The target is a GIY-YIG domain-containing protein from Gammaproteobacteria; the sequence used here may be a single domain of it.

Target sequence: MANEVTYQLYIRLRRPCRIRAGRLPGHRLPAGWYVYTGSARRNLAARVERHLRRDKPRRWHIDWLLTRREARVVHVRLSARPECLENAAVGGRVLIPGFGASDCRAACGSHLRYLGTDRPTAVPEESLRRRHPGLRALHTALATGD

The site centers on an exposed target strand, R72 to S79, and takes in two helical stretches, L44 to L52 and L135 to T144. No binder described here has been made or tested, so every structure and every effect on binding is a prediction.

Starting binder: MKSESEKFEEFIEFLAKKLLKLKKENPEIEKLSFDIINIEDADYSTLYLRVEIKFKDGSVENFKISYKEFFDNQ

Predicted structure:
Amino acid sequence: MANEVTYQLYIRLRRPCRIRAGRLPGHRLPAGWYVYTGSARRNLAARVERHLRRDKPRRWHIDWLLTRREARVVHVRLSARPECLENAAVGGRVLIPGFGASDCRAACGSHLRYLGTDRPTAVPEESLRRRHPGLRALHTALATGD
Amino acid sequence: MKSESEKFEEFIEFLAKKLLKLKKENPEIEKLSFDIINIEDADYSTLYLRVEIKFKDGSVENFKISYKEFFDNQ
Repeated sequence: MANEVTYQLYIRLRRPCRIRAGRLPGHRLPAGWYVYTGSARRNLAARVERHLRRDKPRRWHIDWLLTRREARVVHVRLSARPECLENAAVGGRVLIPGFGASDCRAACGSHLRYLGTDRPTAVPEESLRRRHPGLRALHTALATGD
Repeated sequence: MKSESEKFEEFIEFLAKKLLKLKKENPEIEKLSFDIINIEDADYSTLYLRVEIKFKDGSVENFKISYKEFFDNQ
């Protein structure tokens, strides 16, 4: 298994817009919240940073959305689980069949999921627990950058 | 002096490497995710990292590290 990291872009669309991503038919996207799931083995940081810029040529399906003034990434999630598993776990609705899924063998349909008008909650606060042995080391390493 | 874009890219690269390393080295972890929140702020002043760890025994741990705290400690 390559060192592949899955990333998820949480996107707020302030107003409805119509996009025609790549060779896909045009679709009207309602306002609200979307999650785009992708992955990378190399250049992950550069790719995520590029997704956050609006001024860029359009290469991937997601570029047709993220270059819109109506769209803005507000949250990025990184995960070591495979891209298709993470995409399936999002739920929501598929509005653009085939979006970001040209290489998907898990029959995901789309790697862009619409979650509705309410801001999604990434982690429930009530489920927090403490005192795992490795946690202190992780917190220290992330806080110091070592 | 590094630009804000360069700092952010370094942050993501560090997180990606750490994610893979920690998952590999800690078999008791079922799921590990890093959530980078408040990216829409133009100056990144309120941006923070949220870490969620789900263990195979069903327990869950969460904590936060501010983006500023991360770079002030480099």

The binder sets its first strand alongside the target strand, with backbone hydrogen bonds from binder F34, I36, N38 and I39 to target L78, V76 and V74. Its first helix and other strands cover the surface on either side. Each trial changes the binder and is compared with the parent, the best design up to that point.

Trial 1 combines I36E, V51H and I53Y, and is predicted to bind far worse. No reliable complex emerges. In the parent, binder I36 pairs with target V76 through its backbone and also rests its side chain there. On the second strand, binder I53 lies against target L138, and binder V51 grazes target L142. Putting charged or polar groups among these nonpolar residues is probably costly, though the loss cannot be pinned on one change.

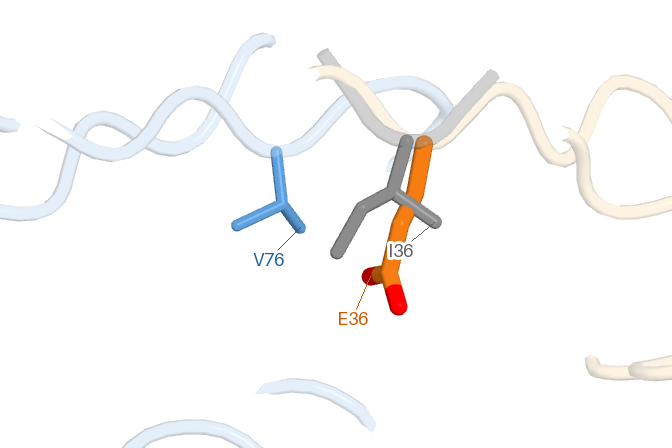
I36E beside target V76, with the old side chain in gray, the new one in orange and target residues in blue. Each close-up shows one of several predicted models, with close polar atoms joined by dashes; a bond that most other predictions lack is treated as absent in the text.

Trial 2, with D35E, R50Q and E61D, underperforms in silico. In the binder's first strand, E35 keeps the salt bridge to target R77 but gives up packing on target H75. In the third, the shorter D61 forms a salt bridge with target R131 and touches target S127, at the expense of packing on target R130 and L135 and a hydrogen bond to the R131 backbone. Binder position 50 is marginal either way, and binder I36 loses side-chain contact with target V76. The lost packing may outweigh the added charge pair.

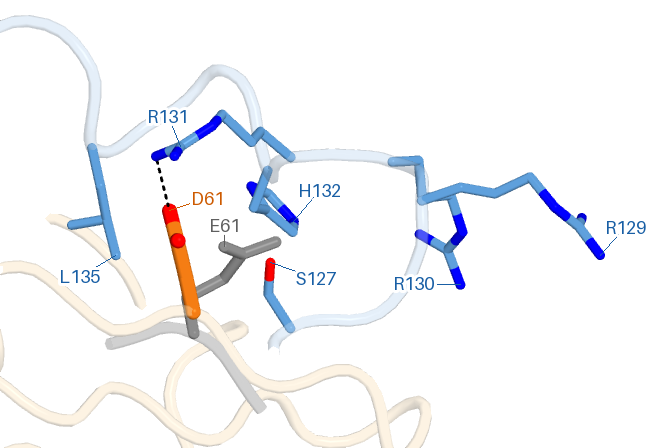
E61D with target S127, R130, R131 and L135.

Trial 3 introduces E61R, I65T and N73L, and the predicted effect is neutral. Binder R61 still reaches target L135 and finds an opposite charge in target E126. Binder T65 loses the contact isoleucine made with target L142, while L73, in the binder's second helix, gains one with target A143. Gains and losses may cancel, but position 61 apparently need not be acidic.

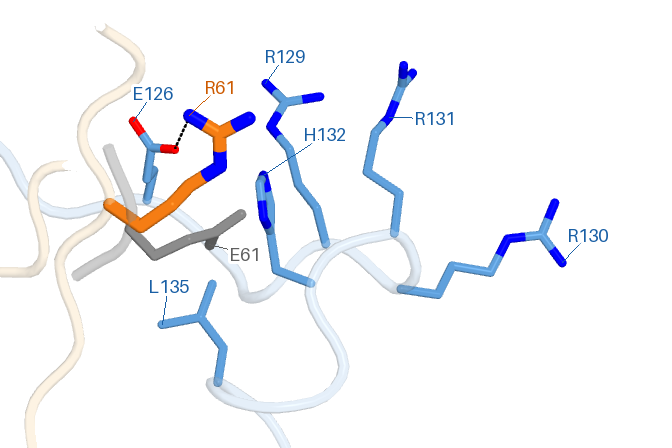
E61R with target E126, R131 and L135.

Trial 4 makes the single change S33V, which is predicted to strengthen binding. Both residues sit against target R77 from the binder's first strand. Valine favors strand conformations and offers more nonpolar surface to the arginine's carbon chain, either of which could explain the gain. Nearby, binder I36 picks up target L78, while binder N38 loses its backbone bond to target V74. This design becomes the parent.

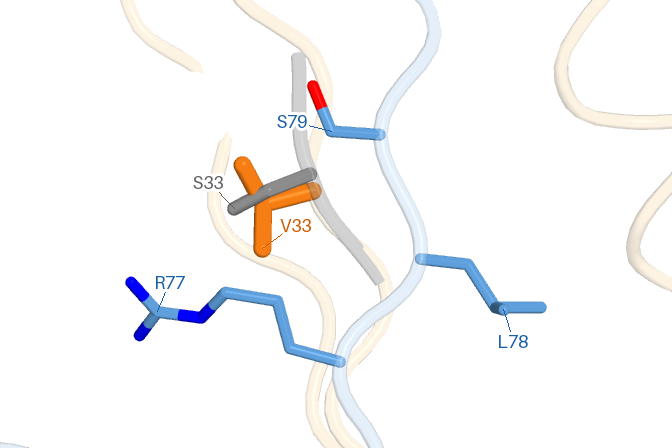
S33V with target R77, L78 and S79.

Trial 5 is E40F alone, and the calculation disfavors it. In the loop after the binder's first strand, phenylalanine touches target R72 and V74 just as glutamate did. Farther off, binder F63 gains target L138 and binder L22 loses target L142. These contacts do not readily explain the result; a negative charge may simply suit the neighborhood of the arginine better than a bulky ring.

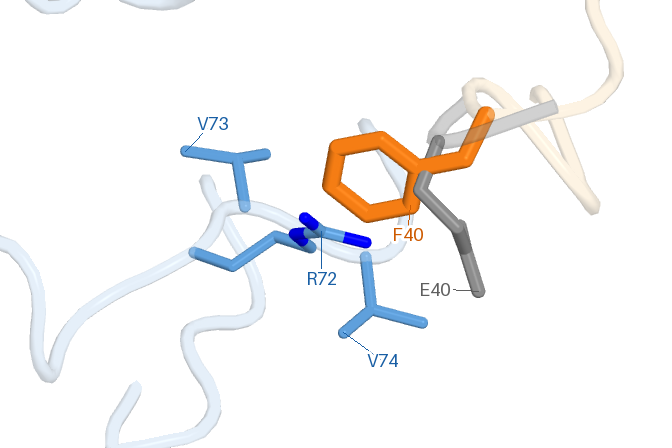
E40F with target R72, V73 and V74.

In trial 6, N62T leaves predicted binding about the same. This third-strand binder position only brushes the target, at E125 and E126 before the change and E126 after it. Binder I36 also lets go of target L78, with no evident cost.

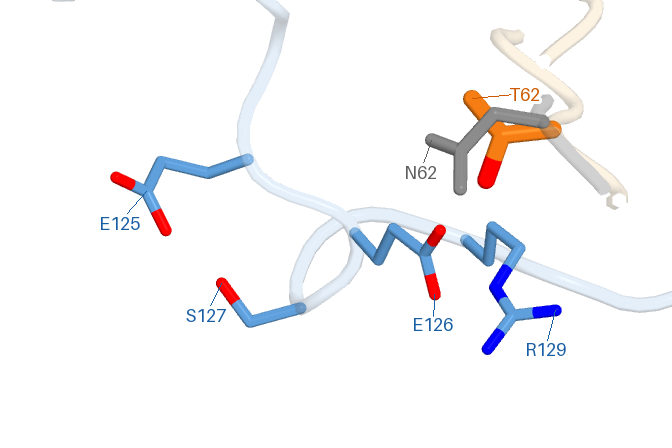
N62T near target E125 and E126.

Trial 7 brings together E9M, E52S and N62T, and outperforms the parent in silico. In the binder's first helix, E9 touched target A45 but held its negative charge close to target E49. Methionine removes that like-charge pairing and lies across target A45, A46 and E49. Binder S52 and T62 make no lasting target contact, and their predecessors made very little. Binder K31 also no longer sits close to the like charge of target R77, and binder I36 loses target L78. Since N62T was neutral alone, E9M is the likeliest source of the gain, but it is not separated from E52S. All three changes carry forward into the new parent.

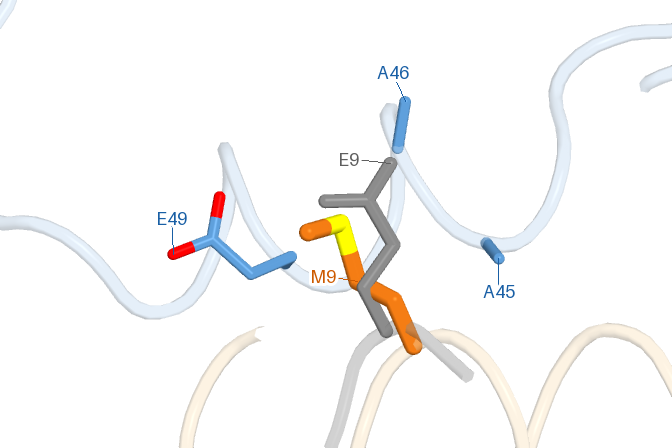
E9M with target A45, A46 and E49.

Trial 8 applies K31Y, E40D and F63I, with no appreciable predicted effect. Binder Y31 removes a positive charge beside target R81, keeps the packing there and hydrogen-bonds to target R77. Binder D40 adds a salt bridge and a backbone hydrogen bond to target R72. However, binder I63 holds target L135 and H139 without reaching L142 as phenylalanine did, and binder L15 and F34 lose target L78 and L142, respectively. Better polar contacts may be offset by thinner nonpolar packing.

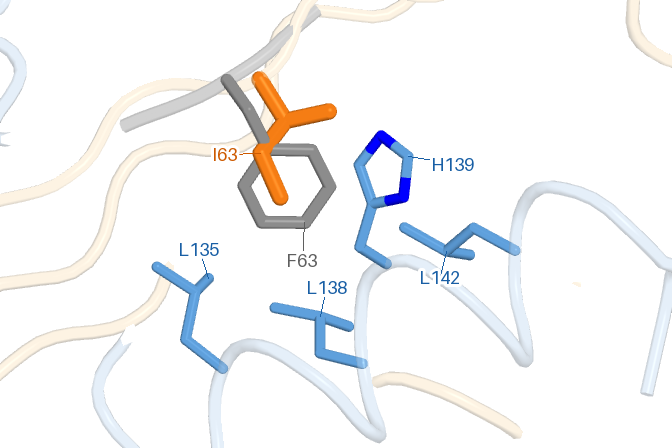
F63I with target L135, L138, H139 and L142.

For trial 9, F14M, L19F and L32K, the predicted effect is strongly negative. The binder has no dependable placement on the target. In the parent's first helix, F14 covers target L142 and G145, and L19 nestles among target V5, L78, S79 and A80, where a ring might not fit. Binder L32 hardly meets the target, but may face the binder's own core, where lysine would be disruptive. Any of the three could be responsible.

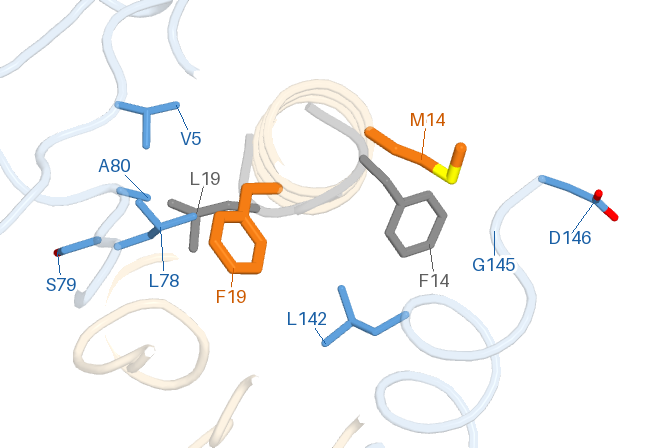
L19F and F14M with target V5, L78, S79, A80, L142 and G145.

Trial 10, with L19I, K31W and S59Q, performs on a par with the parent in silico. Binder I19 retains target V5, L78 and S79, losing A80. Binder W31 rests on target R81 without lysine's like charge, and binder Q59 reaches target H132. Binder I29 and F55 gain target L138, and binder I36 regains target L78. These additions bring no net predicted benefit, and the parent stays.

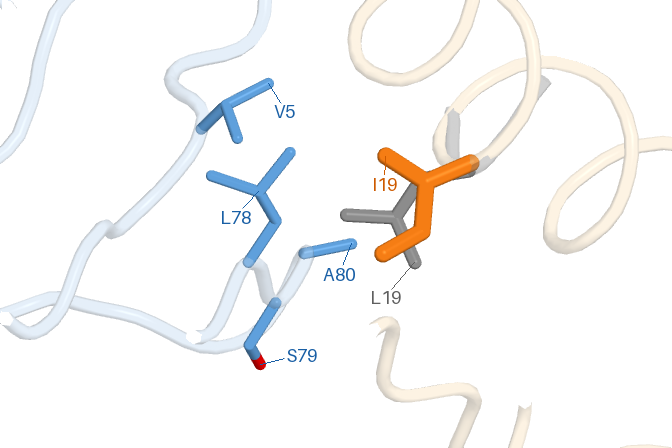
L19I with target V5, L78, S79 and A80.

Trial 11 tests I36L by itself, and predicted binding is essentially unchanged. Leucine preserves both the backbone bond and the side-chain packing with target V76. In light of trial 1, nonpolar character seems to matter more here than the exact branching.

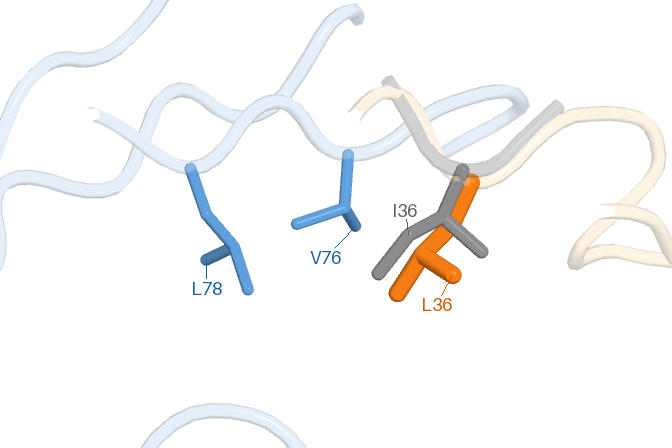
I36L with target V76 and L78.

Trial 12 groups S5K, L19I and E28T, and is neither favored nor disfavored by the calculation. Near the start of the binder's first helix, K5 replaces a hydrogen bond to target E49 with a salt bridge, but also comes close to the positive target R53, which may cancel the benefit. Binder I19 behaves as in trial 10, and binder T28 drops a faint loop contact with target H132. Elsewhere, binder A16 gains target L44, and binder D35 loses a hydrogen bond to target H75.

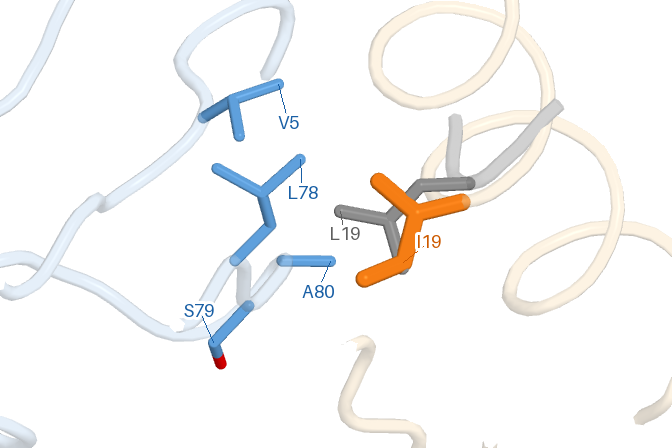
L19I among target V5, L78, S79 and A80.

Trial 13 makes V33Y, N38K and I65S, and is predicted to bind about as well as the parent. Binder Y33 extends from target R77 to S79 and E86, hydrogen-bonding to the latter, and binder K38 restores the backbone bond to target V74. Binder F8 gains target V48 and E49. Meanwhile, binder S65 leaves target L142, as do binder K18, F34 and V51, although binder L49 moves onto it. Poorer coverage of that leucine may balance the gains along the strand.

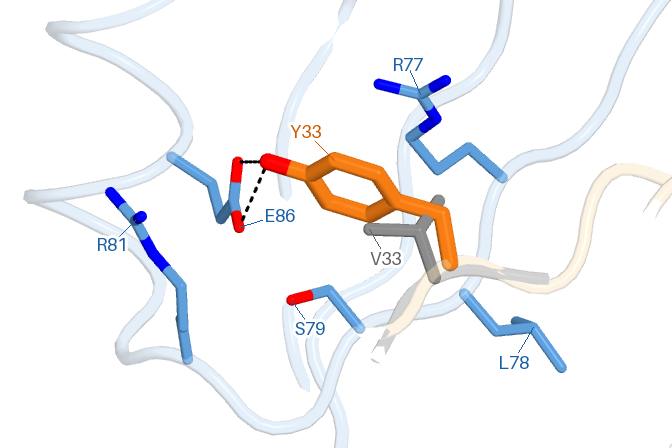
V33Y with target R77, S79 and E86.

Trial 14 isolates E40D, whose predicted effect is negligible. Aspartate keeps the packing on target R72 and V74 and adds a salt bridge to R72, while binder S5 loses its hydrogen bond to target E49. Together with trial 5, this suggests that either acid suits the position, with or without a formed salt bridge.

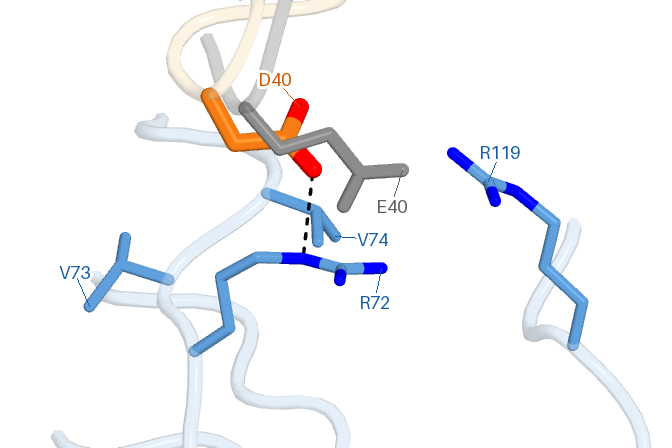
E40D with target R72, V73 and V74.

Trial 15 combines L20F, F34Q and E40V, and is predicted to weaken binding greatly. The modelled complex is too uncertain to give contacts. In the parent, binder L20 touches target N3 and V5, and binder F34 bonds to the backbone of target L78 while its ring meets target L142. Glutamine could keep that bond but would put a polar group in nonpolar surroundings. This is a plausible cause, though the extra bulk at position 20 and the missing acid at position 40 cannot be excluded.

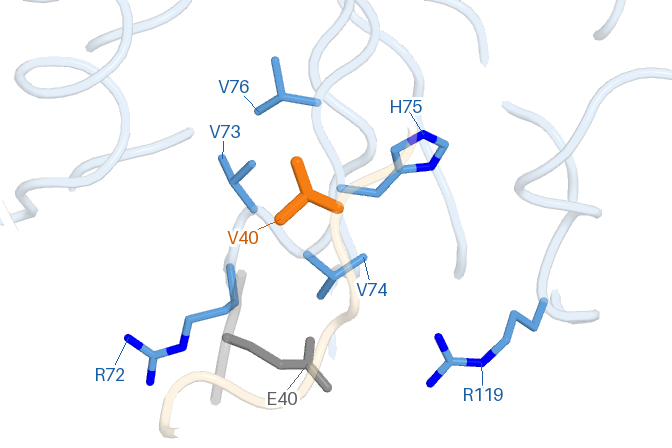
E40V, laid onto the parent's pose, with target R72, V74, H75 and V76.

In trial 16, Y44R makes no real difference to predicted binding. Neither side chain at this binder loop position stays in contact with the target, so the interface probably has little stake in the choice.

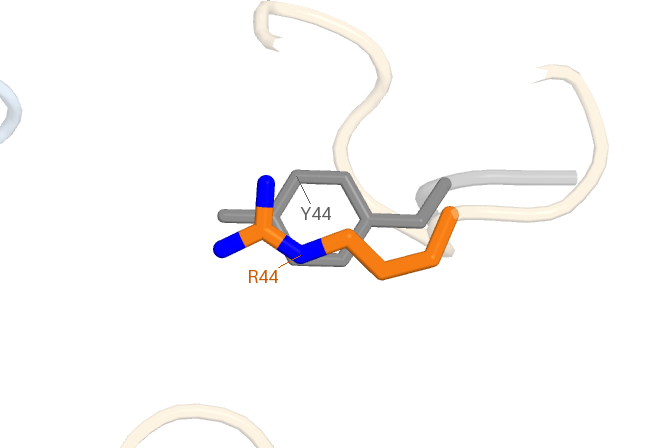
Y44R, with no target residue near enough to be drawn.

The best design overall is the one from trial 7, carrying E9M, S33V, E52S and N62T. It is predicted to bind better than the starting binder, and its interface is modelled with confidence.

Final binder: MKSESEKFMEFIEFLAKKLLKLKKENPEIEKLVFDIINIEDADYSTLYLRVSIKFKDGSVETFKISYKEFFDNQ

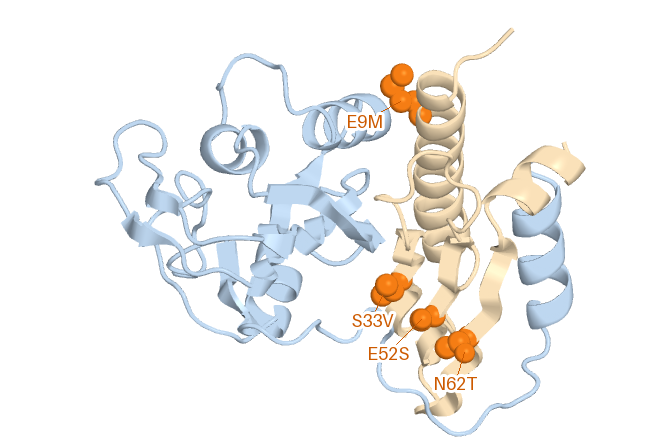
The final complex, with the target in pale blue, the binder in pale orange and the side chains that differ from the start as orange spheres.

The predictions favor a binder that pairs its backbone with target V74, V76 and L78 and surrounds that pairing with nonpolar side chains. On the binder's first strand, that means phenylalanine at 34, isoleucine or leucine at 36, and valine rather than serine at 33, against target R77. The binder's first helix supplies leucine or isoleucine at 19, near target V5 and L78, and probably does better with methionine than glutamate at 9, beside target E49. Binder F14, F63 and I65 cover the target helix around L142, though smaller residues at 63 and 65 are tolerated alongside other changes.

Acidic side chains fit at the margins, with binder D35 against target R77 and either acid at binder position 40 by target R72, where phenylalanine is disfavored. Extra salt bridges do not by themselves promise better predicted binding, and binder positions 44 and 62 appear permissive. Above all, the predictions argue against putting polar or charged residues at nonpolar binder strand positions such as 32, 34 and 36. Each of the largest predicted losses includes such a change, although always in company with others.